The target is a trimerization domain-containing protein of the beta-galactosidase family, from Bifidobacterium, and the sequence used may be only one domain of it. The binder is a minibinder of 68 residues. Every structure and every outcome below is computed by a model, and none is measured.

Target sequence: MRKLMGVWVEEIDALAPSETIDVHGDTVDAKGEIVASIIHREGAERLATYGGDEFYAGHSALTVNAYGKGKAYFVGTPLDETGMSAFMAPIIRDLDLKSLDTPEDVSLSVRYGDDGTRYAFLINNSAADKRLCLSELNGGTELLAGTVINDLIELKPYGVDVIALR

Starting binder: DHDRRLHILMILGFDHEKGRIKIRFSFRYGDRPLVLQATVSADKSQEEIVEVIMDLLDEGLRRLGIKQ

The predicted pose of the binder on its target:
């Protein structure tokens, strides 16, 4: 576990009932409860630190380490739902584009190549021309044309577009 | 209680053949290991994925006797 996490746990502090601890990072601002783990990083990237005036303030609260083709996250304190959502938002954005809204009758599906490359499949299921802007696809490469997506995607009736994403 | 250290590790991976996100929580509370996992389709919303993650976290804490 220590080698996988890229950290080692020095101590765990039990929080009083109803007591919370602040967790601050670039993309996360959360509350933790119940316990707070004191850790030392040995290779893991720090994502957030504990706040406040307690002895654990400034220590790493959330870290990430590579794990094969995936990621292993150490969670130093159980986060509230709002904090977990903030923590997961950038992670999910990188993992799955299916949270994107598409126009009526336009389907988006995501498939993964053997090397982990993501492929967004856009399908127009209607007899009408469709135009859409999905900023999350910007910089992706249309598979057949080699064109780099910059805002606008146009789909002919019953048309298909496949975009490779890095 | 110094003898009851809690470790929470969340491992995220991809089943790139099926387009699924694998979520594994590995807990250790003192001498008690616990692994909970789920697979979520990559076409689920962020809110749905986070709900699964919170369910795994809460269930793990309940099974370990840390949360009611």
């Amino acid at each position: 576990m220590r080698k996988l996490m890229g950290v080692w746990v020095e101590e765990i502090d039990a929080l009083a009932p109803s007591e919370t601890i602040d967790v601050h990072g670039d993309t996360v601002d959360a509350k933790g409860e119940i316990v707070a783990s004191i850790i030392h990083r040995e290779g893991a990237e720090r994502l957030a630190t504990y706040g406040g005036d307690e002895f654990y303030a400034g220590h790493s609260a959330l870290t990430v380490n590579a794990y094969g083709k995936g990621k292993a996250y150490f969670v130093g304190t159980p986060l509230d739902e709002t904090g977990m959502s903030a923590f997961m938002a950038p992670i999910i954005r990188d993992l799955d584009l299916k949270s994107l809204d598409t126009p009526e009758d336009v389907s988006l599906s995501v498939r993964y190549g053997d090397d982990g490359t993501r492929y967004a499949f856009l399908i127009n299921n209607s007899a009408a021309d469709k135009r859409l802007c999905l900023s999350e696809l910007n910089g992706g490469t249309e598979l057949l044309a080699g064109t780099v997506i910059n805002d606008l995607i146009e789909l002919k009736p019953y048309g298909v577009d496949v975009i490779a994403l890095r | 209680d110094h003898d009851r250290r809690l470790h929470i590790l969340m491992i995220l991976g991809f089943d790139h053949e099926k387009g699924r996100i694998k979520i594994r929580f590995s807990f250790r509370y003192g001498d008690r290991p616990l692994v909970l996992q789920a697979t979520v389709s990559a076409d689920k919303s962020q809110e749905e994925i986070v709900e699964v993650i919170m369910d795994l976290l809460d269930e793990g804490l309940r099974r370990l006797g840390i949360k009611q």

The site combines strands and helices. Target strand residues Lys71 to Val75 offer a backbone edge, with Leu4, Val7, Val9 and Val35 nearby. Beside them, target helix residues such as Met84, Met88, Ile92 and Leu95 form a greasy surface, with the acids Glu81, Asp96 and Glu136 around it. The binder lays its first strand, residues 6 to 14, along the target's edge, and rests its helix on the target's helical surface. The starting binder is the first reference. A mutant replaces it only if it is predicted to be better.

What happens to predicted binding when isoleucine 8 changes to phenylalanine and alanine 42 to leucine? In the reference, Ile8 sits mid-strand, pairs backbone to backbone with the target's Val75, and touches Val75 and Pro78. Ala42, in a loop, is only marginally near the target's Asp96.

Result: it likely stays put, and the reference is kept. Phe8 reaches the target's Thr77 as well as Val75 and Pro78, but the backbone pairing is no longer seen. Leu42 now rests on the target's Leu95. One greasy side chain replacing another may explain the small effect at position 8.

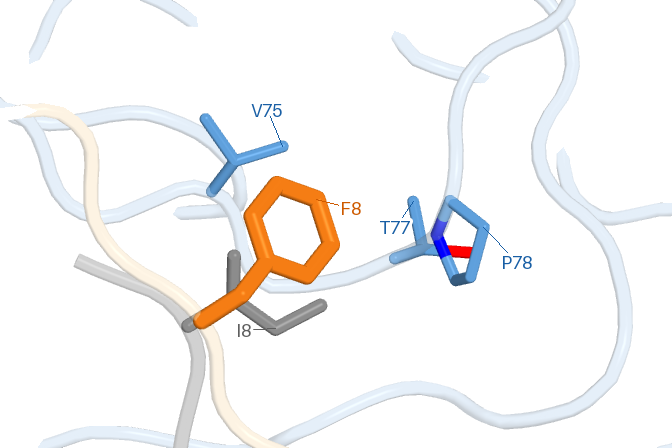
Isoleucine 8 to phenylalanine, with the old side chain in gray, the new one in orange, and the target's Val75, Thr77 and Pro78 in blue. The close-ups each come from a single predicted structure, whose polar contacts are dashed; the discussion ignores those that don't recur across predictions.

Should the mutant with methionine 10 to tryptophan and aspartate 43 to tyrosine be considered a downgrade from the reference? Met10 is a strand residue that pairs through its backbone with the target's Tyr73 and lies against Tyr73 and Phe87. Asp43 has no lasting contact.

Result: yes, a predicted downgrade, so neither change is kept. The model finds no reliable placement for this mutant, so its contacts cannot be read. Tryptophan's extra bulk at a packed position may be to blame, but tyrosine 43 cannot be ruled out.

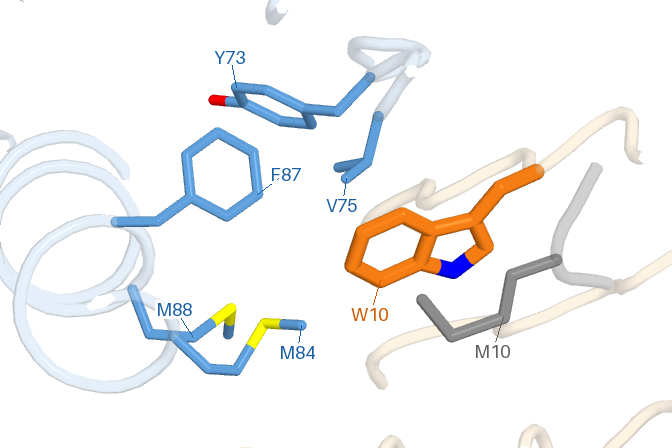
Methionine 10 to tryptophan, near the target's Tyr73, Val75, Met84, Phe87 and Met88.

Is the mutant with leucine 12 to methionine and lysine 67 to valine predicted to be the better binder? Leu12 pairs through its backbone with the target's Lys71, and its side chain meets Tyr73 and Met88. Lys67, near the binder's end, leans on the target's Ile34.

Result: no, it is predicted worse, and the reference stands. Again the model settles on no trustworthy pose. Methionine is greasy too, so lost greasiness at position 12 is not an obvious cause, and the contacts cannot separate the two changes.

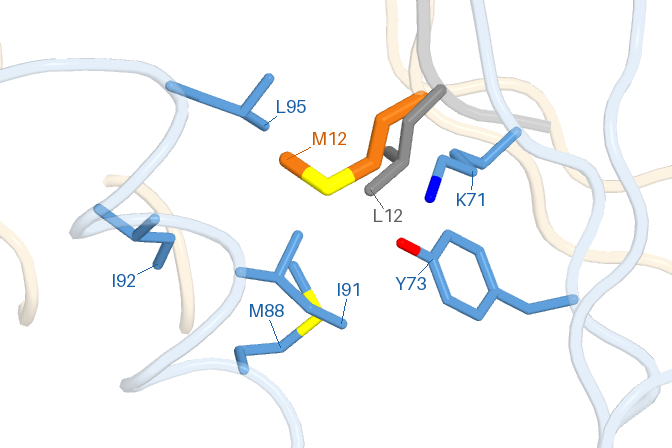
Leucine 12 to methionine, with the mutant laid onto the earlier design's pose, near the target's Lys71, Tyr73, Met88, Ile91, Ile92 and Leu95.

What happens when leucine 9 changes to aspartate and isoleucine 53 to valine? Leu9, on the strand, touches the target's Leu4, Met5 and Ala72. Ile53, on the helix, sits against Met84 and Met88.

Result: predicted binding likely goes up, and both changes carry forward into a new reference. The binder shifts in its site. Asp9 makes only slight contact with the target's Tyr73 and Phe74, while Val53 keeps Met84. Elsewhere, the binder's His7 meets Phe74, and His16 hydrogen-bonds to the backbone of Ser99. That new bond may help, but the contacts do not show which change matters.

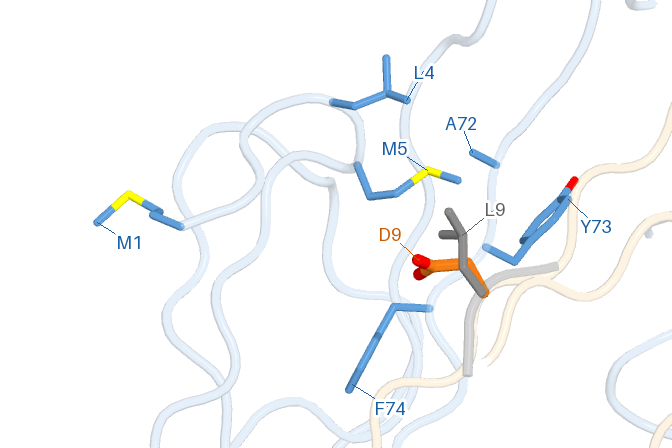
Leucine 9 to aspartate, near the target's Met1, Leu4, Met5, Ala72, Tyr73 and Phe74.

Next come arginine 5 to tyrosine and arginine 28 to valine. Is this mutant a downgrade? Arg5, in the loop before the strand, rests on the target's Ile12. Arg28, on the second strand, has no steady contact.

Result: no, a predicted upgrade, and both changes are kept. Tyr5 still rests on Ile12, and Val28 still touches nothing steadily. The binder's Leu12 gains the target's Leu95, while His16 now hydrogen-bonds to the backbone of Asp96 and touches Glu136. An aromatic ring may suit Ile12 better than a charged chain, though the contacts at position 5 do not prove it.

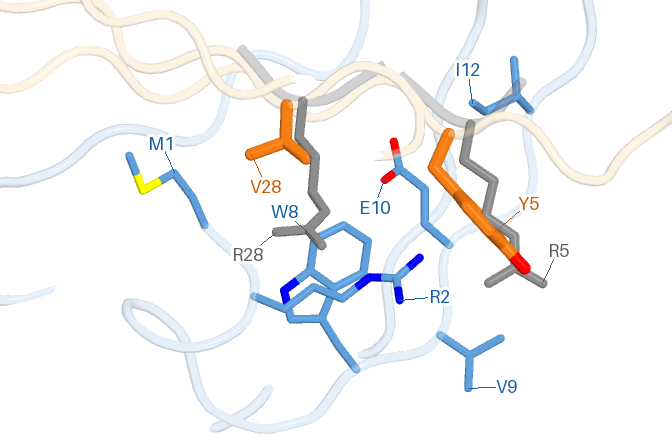
Arginine 5 to tyrosine and arginine 28 to valine, near the target's Met1, Arg2, Trp8, Val9, Glu10 and Ile12.

Is the mutant with isoleucine 8 to valine and phenylalanine 14 to asparagine predicted to bind better? Ile8 now touches Val75 alone, still with its backbone pairing. Phe14, at the strand's end, covers the target's Leu95 and Asp96.

Result: no, it is predicted far worse, and the reference stays. Val8 keeps Val75 but loses the backbone pairing. Asn14 has only faint contact with the target's Leu95, Lys98 and Ser99, and the binder's His16 loses its hold on Asp96, Leu100 and Glu136. Swapping a greasy ring for a small polar group beside Leu95 is a likely contributor.

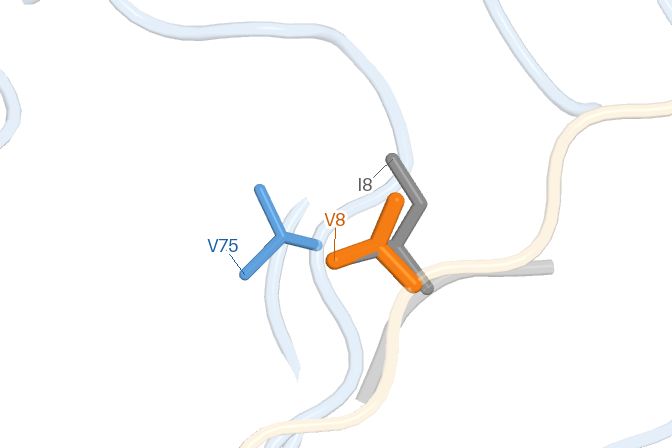
Isoleucine 8 to valine, near the target's Val75.

What happens when leucine 12 changes to arginine and arginine 24 to lysine? Leu12 pairs with the target's Lys71 and packs among Tyr73, Met88 and Leu95. Arg24, on the second strand, is only loosely near Tyr67.

Result: predicted binding likely goes down, and by a lot, so nothing is carried forward. Arg12 keeps only Leu95, Lys24 holds nothing steadily, and the pose moves. The binder's Leu6 and Ile8 lose their backbone bonds to the target's Ser37 and Val75. A charge placed among greasy side chains is a probable cause.

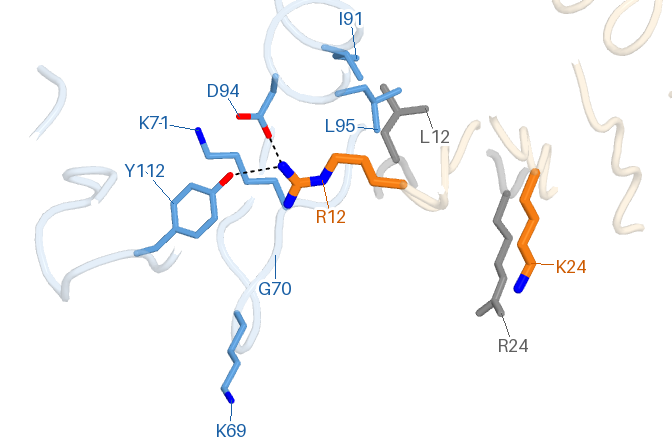
Leucine 12 to arginine and arginine 24 to lysine, near the target's Lys69, Gly70, Lys71, Ile91, Asp94, Leu95 and Tyr112.

Does the mutant with tyrosine 5 to asparagine and serine 26 to tryptophan count as a downgrade? Tyr5 lies on the target's Ile12, and Ser26, on the second strand, has slight contact with Met1.

Result: no, essentially a lateral move by prediction, and the reference remains. Asn5 still meets Ile12, and Trp26 gains the target's Leu4. The large ring at 26 may offset a loss at 5, or neither change may matter much.

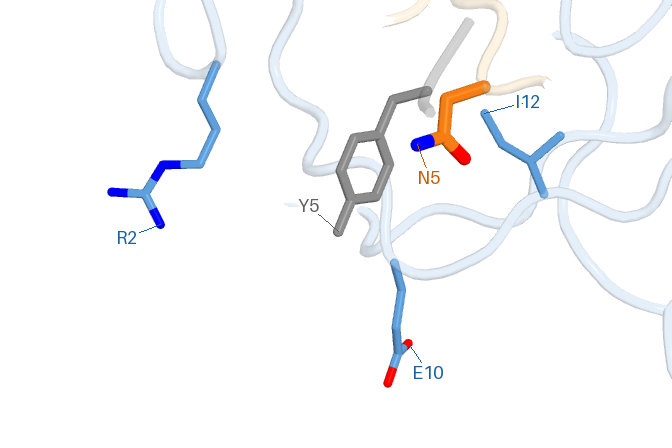
Tyrosine 5 to asparagine, near the target's Arg2, Glu10 and Ile12.

Would tyrosine 5 to alanine, joined with valine 50 to isoleucine, be predicted to give the better binder? Tyr5 is on Ile12 as before. Val50, on the helix, fits against the target's Met84 and Ser85.

Result: no, far worse by prediction, and the reference holds. Ala5 still touches Ile12. Ile50 gives up Met84 for Met88 and Ile92, the pose shifts, and the binder's His16 loses its bond to Asp96. Isoleucine is slightly larger than valine, which may disturb the helix's fit, but the smaller residue at 5 could matter too.

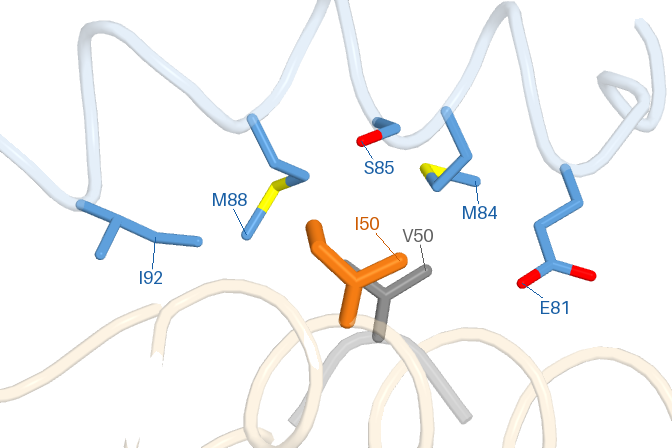
Valine 50 to isoleucine, near the target's Glu81, Met84, Ser85, Met88 and Ile92.

What happens to binding with phenylalanine 14 to asparagine again, now alongside serine 26 to arginine? Phe14 covers the target's Leu95 and Asp96, and Ser26 is marginally near Met1.

Result: it likely goes down, and the reference is unchanged. Asn14 gains a hydrogen bond to the backbone of Leu95, yet the binder's His16 again loses Asp96, Leu100 and Glu136. Arg26 is only slightly near Leu4. The single polar bond probably does not repay the lost greasy ring.

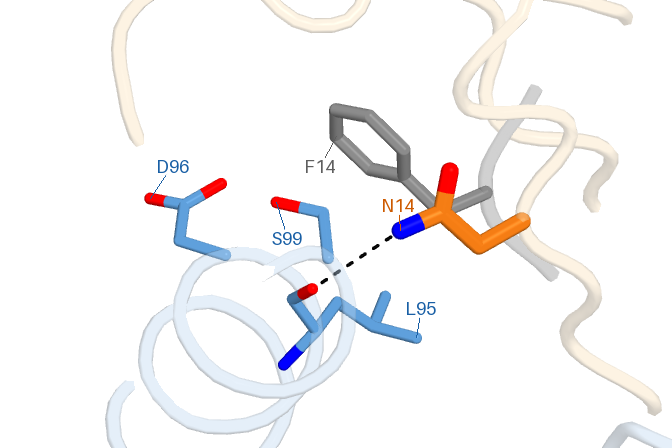
Phenylalanine 14 to asparagine, near the target's Leu95, Asp96 and Ser99.

Consider isoleucine 8 to threonine with leucine 57 to methionine: is it a downgrade? Ile8 pairs with and packs against the target's Val75, while Leu57, on the helix, covers Pro78.

Result: yes, a predicted downgrade, and neither change is adopted. Met57 still covers Pro78. Thr8, however, leaves Val75, and its backbone bonds to the target's Ser37 instead as the pose shifts. Threonine is more polar than isoleucine, which may weaken its hold on Val75.

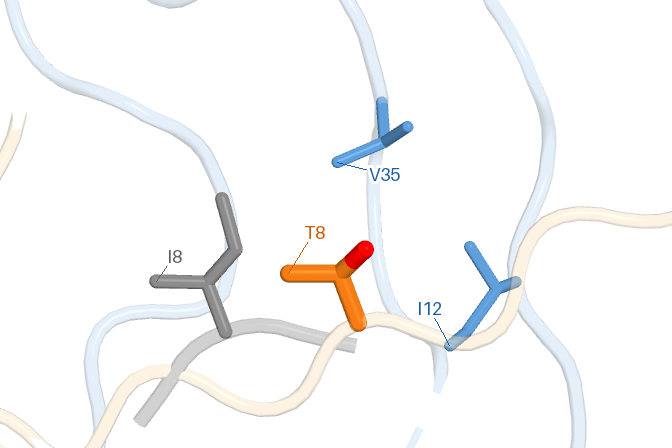
Isoleucine 8 to threonine, with the old binder laid onto the new pose, near the target's Ile12 and Val35.

Is the mutant with leucine 6 to glutamine and aspartate 9 to phenylalanine predicted to be better? Leu6, opening the strand, packs on the target's Val35 and bonds through its backbone to Ser37. Asp9 has only light contacts, among them Met5 and Phe74.

Result: no, it is predicted comparable, so the reference stays. The pose shifts. Phe9 packs against the target's Met1, Met5, Val7, Val9 and Phe74, while Gln6 has little contact left and Ile8 loses Val75. Greasy contacts gained at 9 may balance those lost elsewhere.

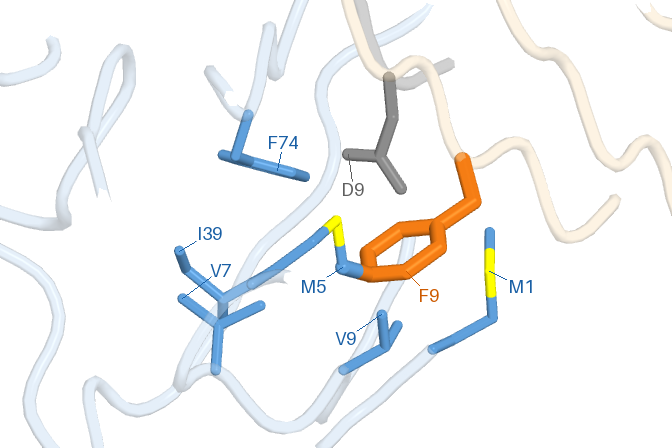
Aspartate 9 to phenylalanine, with the old binder laid onto the new pose, near the target's Met1, Met5, Val7, Val9, Ile39 and Phe74.

What happens when leucine 12 becomes threonine and leucine 61 becomes phenylalanine? Leu12 pairs with the target's Lys71 and touches Tyr73, Met88 and Leu95. Leu61, late in the helix, sits on Pro78.

Result: predicted binding likely goes down, and the reference is retained. Thr12 loses Met88 and the backbone pairing, and the binder's Phe14 slips from Leu95 to Ser99. Phe61 does gain the target's Ile34. Threonine's smaller, more polar side chain probably fills the greasy spot less well.

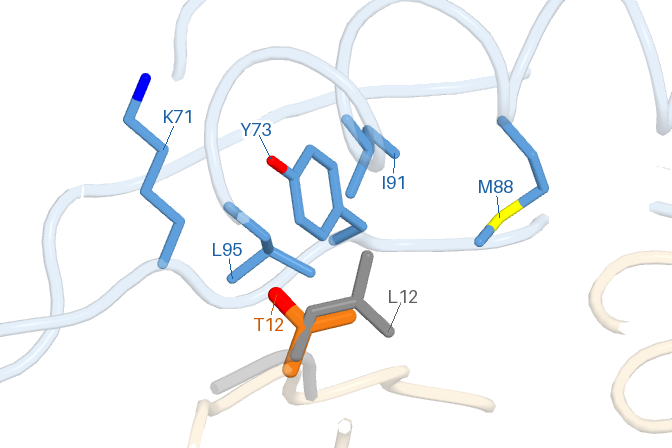
Leucine 12 to threonine, near the target's Lys71, Tyr73, Met88, Ile91 and Leu95.

Could isoleucine 11 to aspartate, paired with valine 50 to phenylalanine, be a downgrade? Ile11, on the strand, touches the target's Tyr67 and Ala72. Val50 fits against Met84 and Ser85.

Result: yes, a large one by prediction, and both changes are dropped. The model offers no dependable pose. A charge at 11 and a bulky ring at 50 are both plausible causes, and nothing separates them.

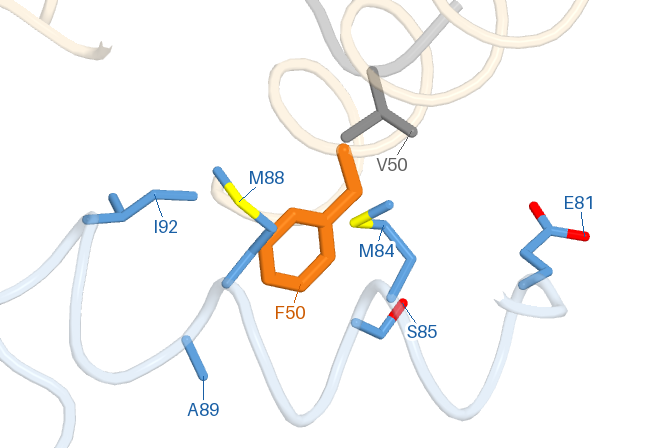
Valine 50 to phenylalanine, near the target's Glu81, Met84, Ser85, Met88, Ala89 and Ile92.

Is the mutant with tyrosine 5 to arginine and histidine 16 to aspartate predicted to be the better binder? Tyr5 rests on the target's Ile12. His16, in the loop after the strand, hydrogen-bonds to the backbone of Asp96 and touches Ser99, Leu100 and Glu136.

Result: no, it is predicted far worse, and the reference stands. Arg5 still rests on Ile12, but Asp16 holds nothing steadily. An acid near the target's Asp96 and Glu136 would be expected to meet repulsion.

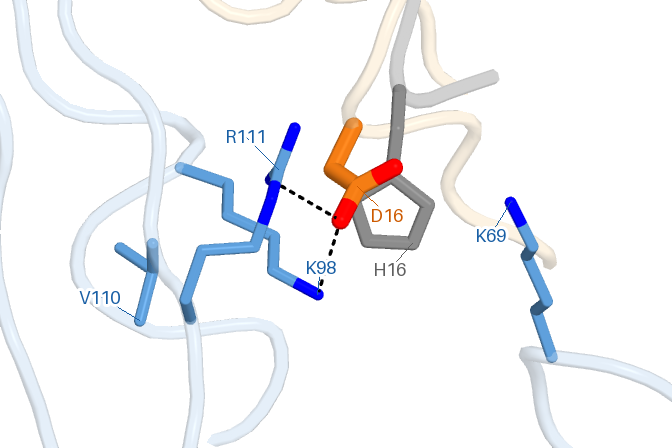
Histidine 16 to aspartate, with the old binder laid onto the new pose, near the target's Lys69, Lys98, Val110 and Arg111.

What happens when glycine 13 changes to tyrosine and valine 53 to asparagine? Gly13, on the strand, is barely within reach of the target's Leu95. Val53 packs on Met84 and Met88.

Result: predicted binding likely drops a long way, and neither change is kept. Tyr13 gains hydrogen bonds to the backbone of Tyr67 and Gly70 and covers Gly70, Lys71 and Ala72. Asn53 keeps both methionines. Yet the pose shifts, and the backbone bonds of the binder's Leu6 and Ile8 disappear. The large side chain in glycine's place may push the strand off its edge.

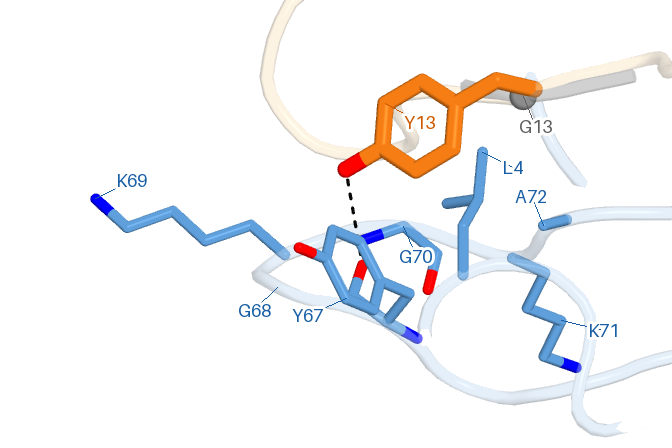
Glycine 13 to tyrosine, with the old binder laid onto the new pose, near the target's Leu4, Tyr67, Gly68, Lys69, Gly70, Lys71 and Ala72.

Would histidine 7 to methionine and isoleucine 11 to phenylalanine make a downgrade? His7, early in the strand, touches the target's Phe74. Ile11 touches Tyr67 and Ala72.

Result: no, a predicted upgrade, and this mutant becomes the reference. Met7 packs against the target's Leu4, Val7, Val9 and Phe74, while Phe11 covers Tyr67, Gly70 and Lys71. The binder's Asp9 also forms a salt bridge with Arg41, though Leu12 loses its backbone pairing with Lys71. A greasy chain at 7 suits these greasy neighbors, but phenylalanine 11 may share the credit.

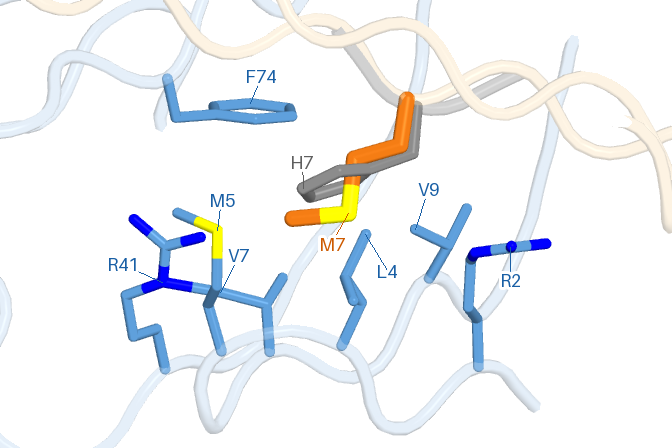
Histidine 7 to methionine, near the target's Arg2, Leu4, Met5, Val7, Val9, Arg41 and Phe74.

Is the mutant with aspartate 9 to glutamate and leucine 61 to isoleucine predicted to improve on this reference? Asp9 holds its salt bridge with the target's Arg41, and Leu61 covers Pro78.

Result: no, it is predicted worse, and the reference stays. Glu9 keeps the charge but loses the salt bridge, lying against Met5 and Ala72. Ile61 gains the target's Ile34, and the binder's Leu12 regains its pairing with Lys71. The lost salt bridge is a likely cost, one the other gains do not cover.

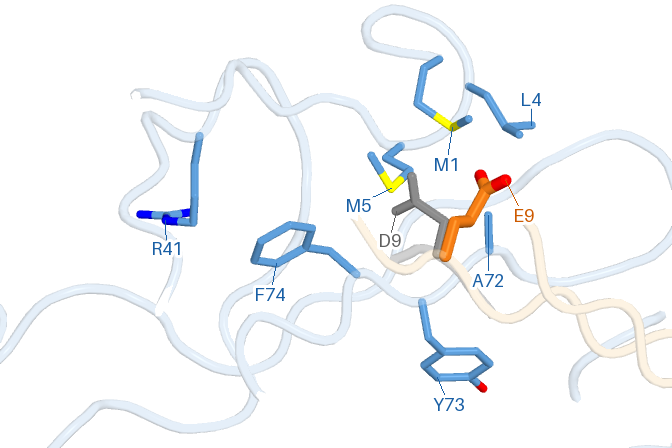
Aspartate 9 to glutamate, near the target's Met1, Leu4, Met5, Arg41, Ala72, Tyr73 and Phe74.

What happens to binding with phenylalanine 14 to tyrosine and valine 53 to methionine? Phe14 covers the target's Leu95 and Asp96, and Val53 packs on Met84 and Met88.

Result: it likely goes down, and neither change is kept. Both new residues hold the old contacts, and Met53 adds Ile92. Elsewhere, the binder's Met10 loses Phe87, Leu12 loses Met88, and Glu51 comes close to the target's Glu81, a pairing of like charges. These may contribute, but the contacts do not fully explain the drop.

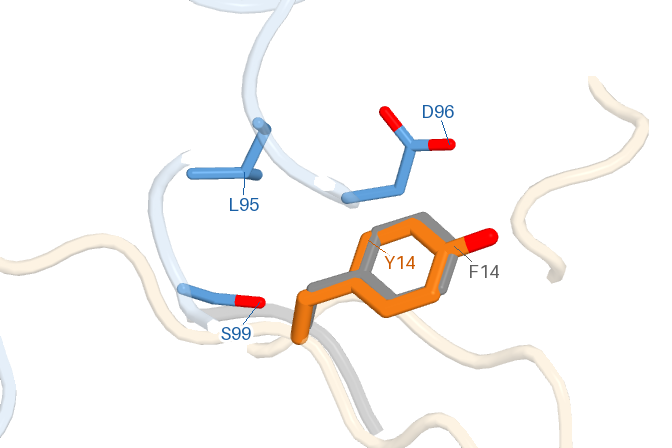
Phenylalanine 14 to tyrosine, near the target's Leu95, Asp96 and Ser99.

The best design overall is therefore the mutant that brought in methionine 7 and phenylalanine 11. It also carries tyrosine 5, aspartate 9, valine 28 and valine 53, and it is predicted to be far better than the starting binder. Whether it really binds is unknown.

Final binder: DHDRYLMIDMFLGFDHEKGRIKIRFSFVYGDRPLVLQATVSADKSQEEIVEVVMDLLDEGLRRLGIKQ

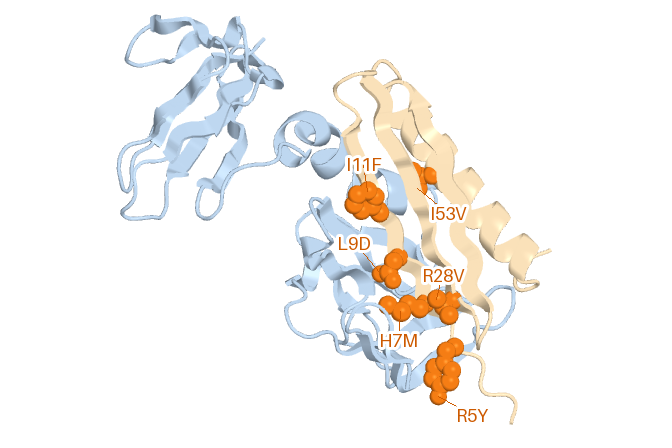
The whole final complex, with the target in pale blue, the binder in pale orange, and the side chains that differ from the start as orange spheres.

So what does this target want from a binder? The predictions favor a mostly greasy first strand whose backbone pairs with the target's edge. Position 7 favors methionine against Leu4, Val7, Val9 and Phe74. Position 8 favors isoleucine on Val75; phenylalanine looks comparable, while valine and threonine appear in weaker mutants. Position 11 accepts isoleucine or phenylalanine, and aspartate appears only in a failed pose. Leucine at 12 is the steadiest choice, since methionine, arginine and threonine all come with losses. Phenylalanine at 14 is also favored over asparagine and tyrosine.

Polar groups pay at particular spots. Aspartate at 9 can reach the target's Arg41, and the longer glutamate does not replace it. Histidine at 16 bonds to the backbone of Asp96, where an acid looks unwise. On the helix, valines at 50 and 53 fit the methionine-rich surface, and larger residues there accompany losses. Position 5 is less clear: tyrosine is kept, yet asparagine beside tryptophan 26 is predicted to do about as well.

The predictions advise against charges in the greasy center of the strand, bulk at glycine 13, and extra contacts bought by shifting the strand. Because every mutant combines two changes, these remain leanings for single positions, not proofs.